The target is a TIGR03667 family PPOX class F420-dependent oxidoreductase from the Terrabacteria group, possibly a single domain of it: MTQRCTLRCMLNNKPHTRARLAADTVAWLTTVSAAGVPSTAPVWYMVDGEDSIILYSRDPSVRVRNIAANPNVSLALNSDPHGADIVVVNGTATIDPSIPSVVDNEAYLERYQARLAFHKWTPQWFAENYPAPIRITITSIRGK

The starting design is a 71-residue minibinder: SEEKIKRAKRIAKRAAKFIAKLKKKGNPKAIKAAEEILADARDFVENGSSSVDVYSLEVKLLFLEFDYEGE

Computed backbone of the complex, before any changes:
Amino acid sequence: MTQRCTLRCMLNNKPHTRARLAADTVAWLTTVSAAGVPSTAPVWYMVDGEDSIILYSRDPSVRVRNIAANPNVSLALNSDPHGADIVVVNGTATIDPSIPSVVDNEAYLERYQARLAFHKWTPQWFAENYPAPIRITITSIRGK
Amino acid sequence: SEEKIKRAKRIAKRAAKFIAKLKKKGNPKAIKAAEEILADARDFVENGSSSVDVYSLEVKLLFLEFDYEGE
Repeated sequence: MTQRCTLRCMLNNKPHTRARLAADTVAWLTTVSAAGVPSTAPVWYMVDGEDSIILYSRDPSVRVRNIAANPNVSLALNSDPHGADIVVVNGTATIDPSIPSVVDNEAYLERYQARLAFHKWTPQWFAENYPAPIRITITSIRGK
Repeated sequence: SEEKIKRAKRIAKRAAKFIAKLKKKGNPKAIKAAEEILADARDFVENGSSSVDVYSLEVKLLFLEFDYEGE
């Protein structure tokens, strides 16, 4: 408990970085294969509490296979156009069946409703194509 | 528009190449998803459908490629 409080306090000590993480949508998730080969792909993430991030993935996929072999991941947000305003999250990823399907996740749909509408993608289509719920337990957040 | 049709033609060509690559590896879910994208792109080329947004179709193909790249 006390160790977790210290980590949680560190995760919250940069208000701009925390605001970026809470507000951004598309980010780049790097996963690593059993052989140590990195793979980076875009994800639609959402912060879930102060210590975790959730996202939905295709299954099977390179990402799901990599996470099963090596749970260590890195999530990077876009910088500004000049390479500043950087946010990088490190953590460990698991498939977490306690995360409801996207159609039953009101907070996730509320966050992504405008992007789904822009693409003319339905929540049902998204749930069918991205069925695997991933939780990243955050171990560090770096922001500049 | 002619710009959107050109883009749909490029999407179709790219999806067809990706399907050929996927068939070497036997990825039936990825093949099905890519074939749906190819069909939508070809339909746009023929009919100019407003039910298909060409930019979003390209994003759909990119996300699929990144999820199955290397496999």

The target site combines a strand surface (A41, P42, W44), a polar stretch from R58 to R65, and a largely aromatic patch (F118, H119, W121, W125). The binder meets it mainly with its third helix. All structures and effects here come from computer modelling and interface scoring, with no experiment behind them. Mutated positions always belong to the binder, and the residues they contact belong to the target.

## Variant 1

Problem: What follows from F to W at position 66, D to N at position 67 and E to R at position 71? F66 rests on A41 and P42. D67 forms salt bridges with R58 and R63 and a backbone hydrogen bond with V62, while E71 grazes V62 and R65.

Solution: The variant scores far below the starting design, and its placement on the target is uncertain. Replacing negative charges with neutral and positive ones beside the target's arginines is a likely cause, though the larger ring may also fit poorly.

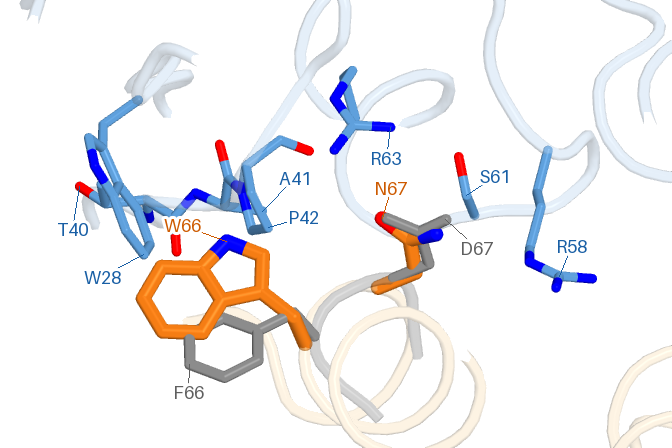
F to W at position 66 and D to N at position 67 are overlaid on the earlier pose near target P42, R58 and R63, with old side chains gray, new ones orange and target residues blue. In every panel, a dashed line is a polar contact in that particular model; only those that persist from model to model count as bonds in the text.

## Variant 2

Problem: K60 lies against W121 and W125, and L64 against R58. How does the binder fare with K to E at position 60 and L to R at position 64?

Solution: Predicted affinity falls sharply, and no reliable pose emerges. The new arginine may repel the target's R58, and glutamate may suit the tryptophan faces poorly.

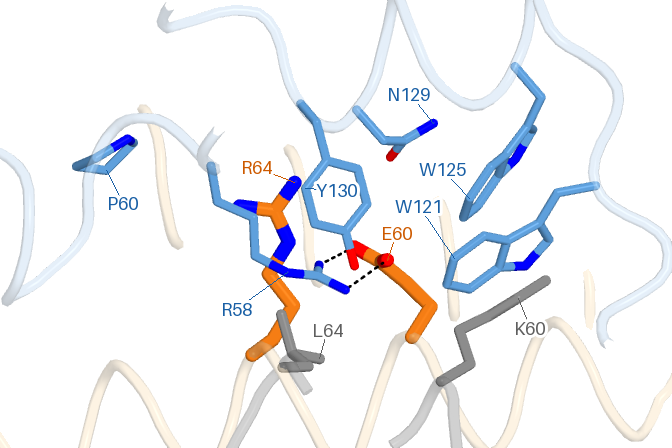
K to E at position 60 and L to R at position 64 are shown with target R58, W121 and W125.

## Variant 3

Problem: What about A to Y at position 33 and S to F at position 56? A33 only brushes R58, whereas S56 hydrogen-bonds to H119, including its backbone.

Solution: This pair is far inferior by the score, with no dependable pose. Phenylalanine cannot make serine's side-chain hydrogen bonds, and either new ring might crowd the interface.

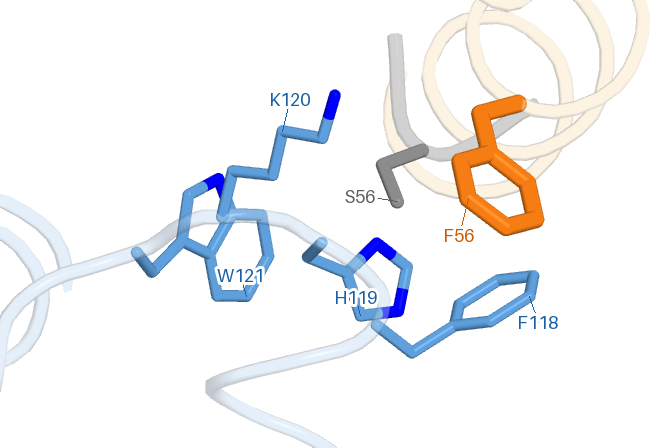
S to F at position 56 is shown beside target F118, H119 and W121.

## Variant 4

Problem: Y55 packs against F118 and H119, next to the hydrogen-bonding S56. What is the effect of Y to F at position 55 with S to D at position 56?

Solution: The variant scores below the start and cannot be placed with confidence. Aspartate is small but normally lacks a hydrogen-bond donor, so it may be a poor substitute for serine against H119.

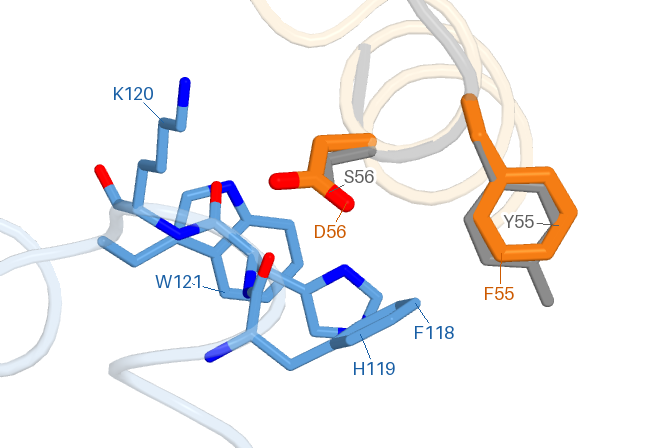
Y to F at position 55 and S to D at position 56 are overlaid on the earlier pose near target F118 and H119.

## Variant 5

Problem: Suppose Y to F at position 55, beside F118 and H119, comes with L to F at position 64, which contacts R58. What happens?

Solution: Predicted affinity falls, and the pose is again uncertain. A rigid ring may fit beside R58 less readily than leucine, but the two mutations cannot be separated.

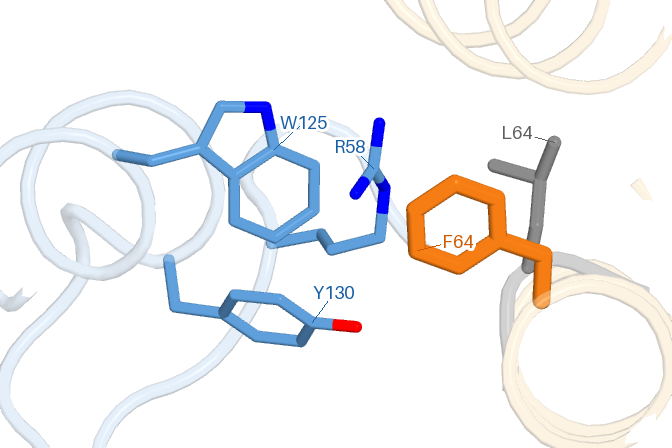
L to F at position 64 is shown with target R58, W125 and Y130.

## Variant 6

Problem: K29 hydrogen-bonds to the backbone of D59, F66 covers A41 and P42, and Y68 lies on P60 and S61, hydrogen-bonding to the P60 backbone. What comes of K to Y at position 29, F to M at position 66 and Y to F at position 68?

Solution: The result is inferior by the score, without a trustworthy pose. Losing the lysine amine and tyrosine hydroxyl plausibly removes anchors on the target's loop.

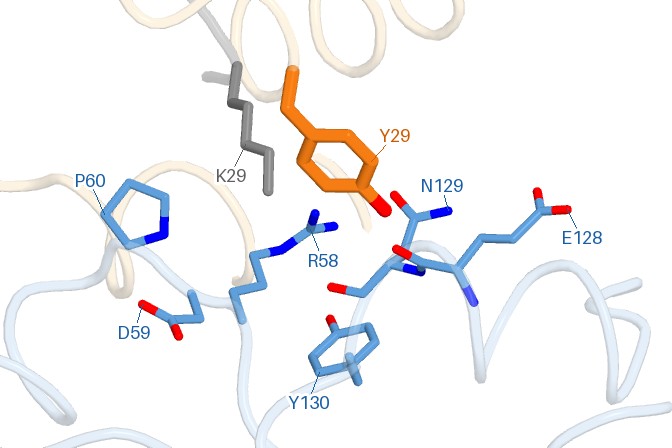
K to Y at position 29 is shown near target R58, D59 and P60.

## Variant 7

Problem: How do Y to F at position 55, K to L at position 60 and F to P at position 63 work together? Y55 touches F118 and H119, K60 touches W121 and W125, and F63 sits against P42, W44 and W121.

Solution: The variant scores far below the start and finds no convincing pose. Proline is the leading suspect, since it removes a central ring and tends to disrupt helices.

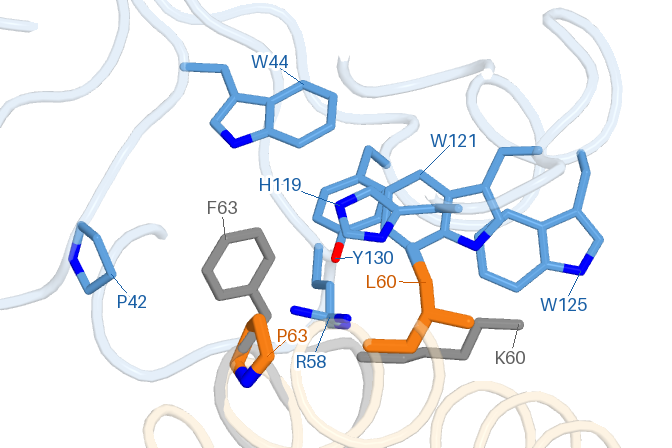
F to P at position 63 and K to L at position 60 are shown with target P42, W44, W121 and W125.

## Variant 8

Problem: Consider D to F at position 53, F to E at position 63 and E to Q at position 69. D53 skims F118 and K120, F63 contacts P42, W44 and W121, and E69 skims V62. Which way does the prediction move?

Solution: Predicted affinity drops, and the binder's position is unresolved. Putting a charge among proline and tryptophan rings is probably costly.

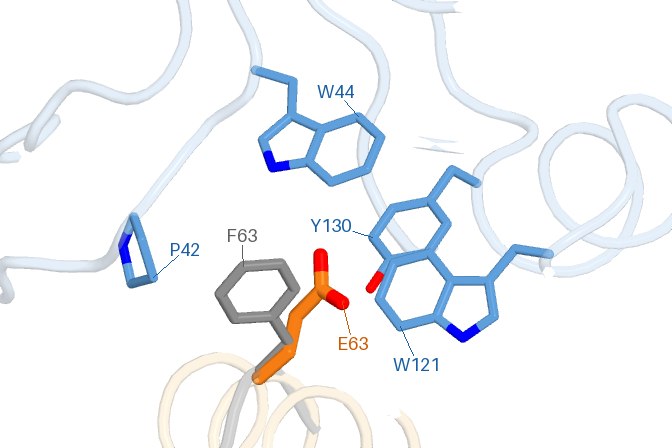
F to E at position 63 is overlaid on the earlier pose among target P42, W44 and W121.

## Variant 9

Problem: Y55 leans on F118 and H119, and V59 on H119 and W121. What do Y to Q at position 55 and V to I at position 59 do?

Solution: They score below the starting design, which remains the best design so far. Isoleucine may be too bulky here, but with no reliable pose the cause stays open.

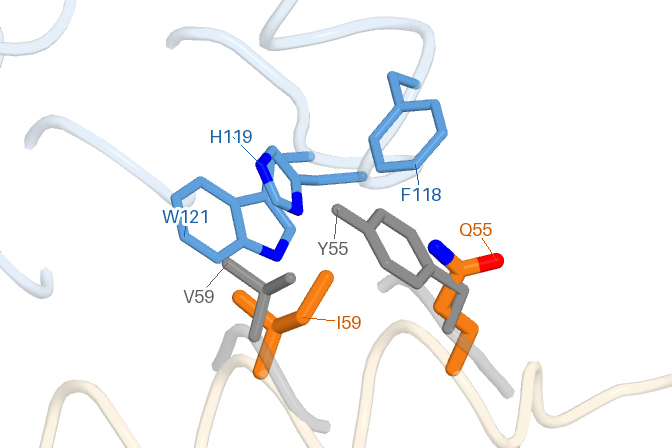
V to I at position 59 and Y to Q at position 55 are shown with target F118, H119 and W121.

## Variant 10

Problem: F63 packs against P42, W44 and W121, and E71 has only glancing contact with V62 and R65. What follows from F to Y at position 63 and E to M at position 71?

Solution: Predicted affinity rises sharply, making this the best design so far. Y63 keeps the ring's packing and adds a hydrogen bond to W44, while M71 spreads over P60, S61 and V62. The binder's G70 gains a backbone hydrogen bond to R65, though its Y68 loses touch with S61. Both the hydroxyl and the added nonpolar contact could contribute.

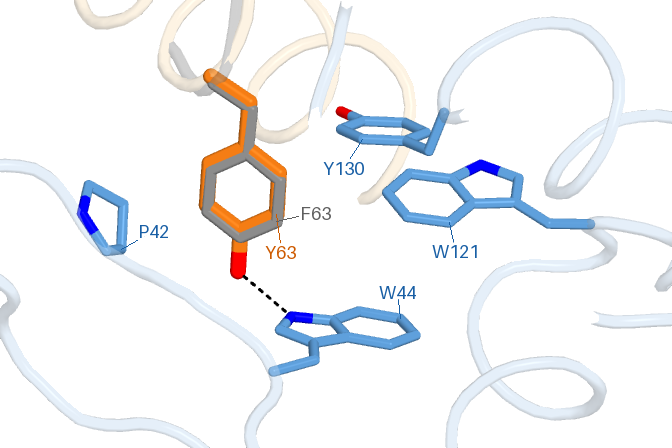
F to Y at position 63 is shown among target P42, W44 and W121.

## Variant 11

Problem: What is the effect of I to V at position 5, S to E at position 51, Y to E at position 55 and K to Q at position 60? I5 makes no steady contact, S51 grazes K120, Y55 now rests on F118, and K60 lies on W121 and W125.

Solution: The variant is superior by the score, and all four mutations are kept. V5 stays off the target, E51 still grazes K120, E55 retains F118, and Q60 contacts H119 and W121. Binder residues V52, S56 and Y68 gain packing on K120, F118 and S61, respectively. However, V59 and Y63 lose W121, and Y63 loses its hydrogen bond. Added negative charge near K120 may help, but the mixed contacts single out no mutation.

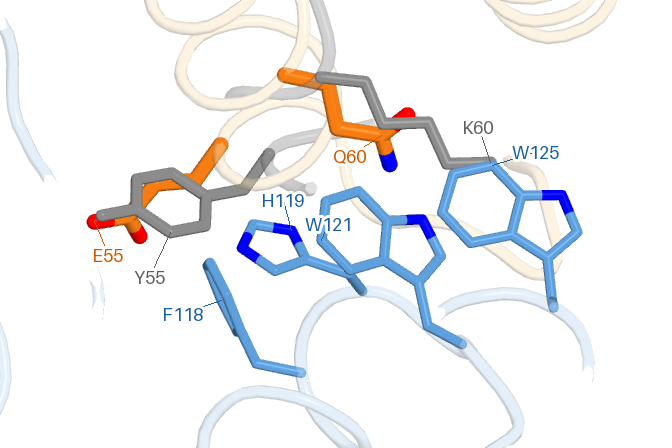
K to Q at position 60 and Y to E at position 55 are shown with target F118, H119, W121 and W125.

## Variant 12

Problem: E35 has no steady contact, E51 brushes K120, Y63 packs against P42 and W44, and M71 covers P60, S61 and V62. What results from E to L at position 35, E to D at position 51, Y to F at position 63 and M to E at position 71?

Solution: This variant scores below the best design so far. Neither L35 nor D51 holds a target contact, and F63 keeps only P42. E71 retains V62 and forms a salt bridge with R65, which apparently does not make up for the lost packing.

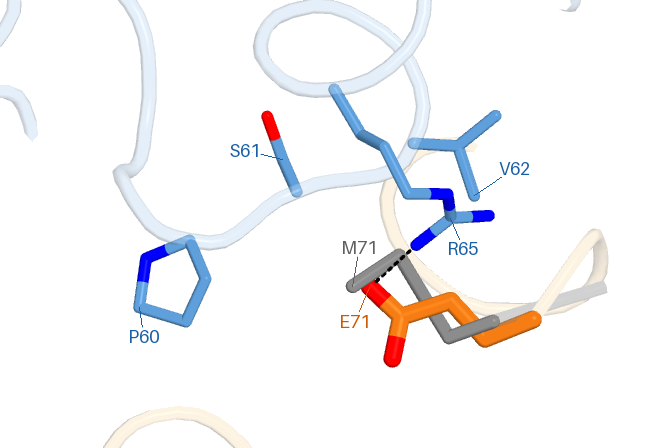
M to E at position 71 is shown with target P60, S61, V62 and R65.

## Variant 13

Problem: I11, D43 and S50 make no lasting contact with the target. What do I to T at position 11, D to E at position 43 and S to G at position 50 do?

Solution: Predicted affinity rises, and the mutations are carried forward. The new residues also stay off the target, so contacts do not explain the gain.

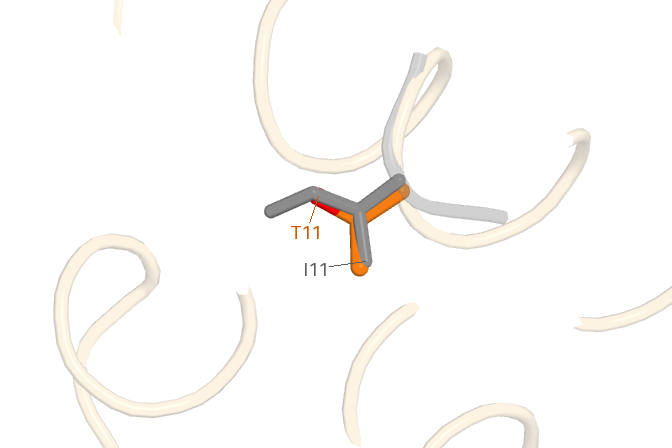
I to T at position 11 is shown, with no target residue close enough to draw.

## Variant 14

Problem: What about K to A at position 6, N to L at position 27 and E to K at position 46, none of which steadily touches the target?

Solution: The variant scores above its parent and becomes the best design so far. The replacements make no steady contact either, but the binder's D67 regains a salt bridge with R58 that had lapsed. Any benefit is presumably indirect.

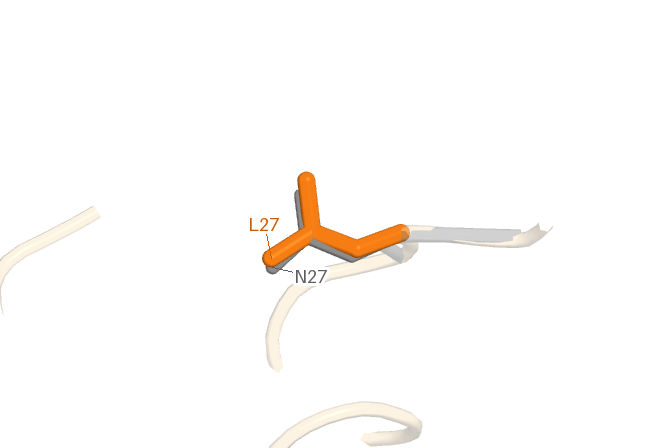
N to L at position 27 is shown, with no target residue within drawing range.

## Variant 15

Problem: K24 is off the interface, Y63 again contacts P42, W44 and W121 with a hydrogen bond to W44, and M71 covers P60 through V62. How does the design respond to K to A at position 24, Y to F at position 63 and M to A at position 71?

Solution: It is inferior by the score. A24 makes no contact, F63 holds only P42, and A71 merely skims R65. The binder's V59 gains F118, while its D67 loses packing on R58. This again suggests that Y63 and M71 matter, though they never change separately in the designs that carry them.

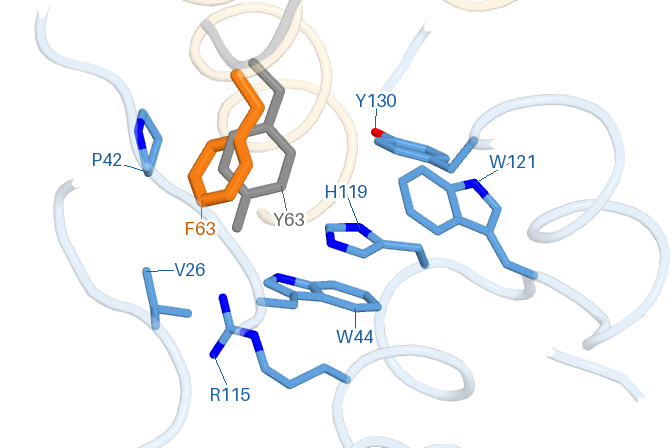
Y to F at position 63 is shown with target P42, W44 and W121.

## Variant 16

Problem: A33 grazes R58, V52 touches K120, E55 touches F118, and F66 covers A41 and P42. What comes of A to M at position 33, V to Y at position 52, E to H at position 55 and F to S at position 66?

Solution: Predicted affinity falls steeply. M33 reaches R58 and W125, Y52 adds H119, H55 keeps F118, and the binder's D53 gains F118. Yet S66 retains only A41, while binder residues Q60 and M71 lose H119 and P60, respectively. Uncovering P42 may outweigh the new contacts.

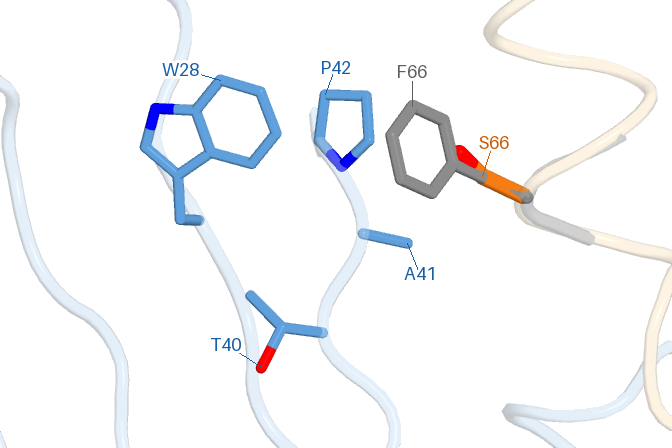
F to S at position 66 is shown beside target W28, A41 and P42.

## The final design

Variant 14 is the best overall, combining the mutations of variants 10, 11, 13 and 14. It scores far above the start and has a confidently predicted interface.

Its sequence is: SEEKVARAKRTAKRAAKFIAKLKKKGLPKAIKAAEEILADAREFVKNGSGEVDVESLEVQLLYLEFDYEGM

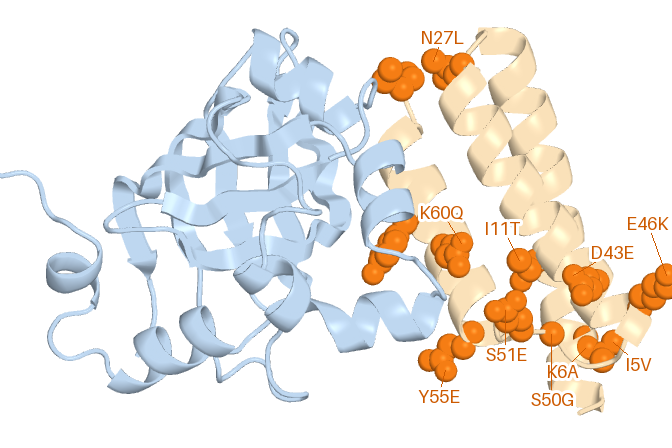
The final complex is shown with the target pale blue, the binder pale orange and side chains that differ from the start as orange spheres.

## What this target wants

The predictions favor an aromatic center on the binder's third helix: tyrosine at position 63 against the target's P42, W44 and W121, and phenylalanine at position 66 over A41 and P42. Toward the binder's tail, they favor leucine at 64 against R58, aspartate at 67 for R58 and R63, tyrosine at 68 for P60, and methionine at 71 across P60, S61 and V62. Facing the target's H119, they favor a small hydrogen-bonding serine at 56, valine at 59 and neutral glutamine at 60. Position 55 need not be aromatic, as glutamate also packs against F118.

Since mutations always come in groups, each preference is an inference. The predictions argue against proline or charge at 63, bulk or charge at 56, shrinking 66 or 71, and adding positive charge beside the target's arginines.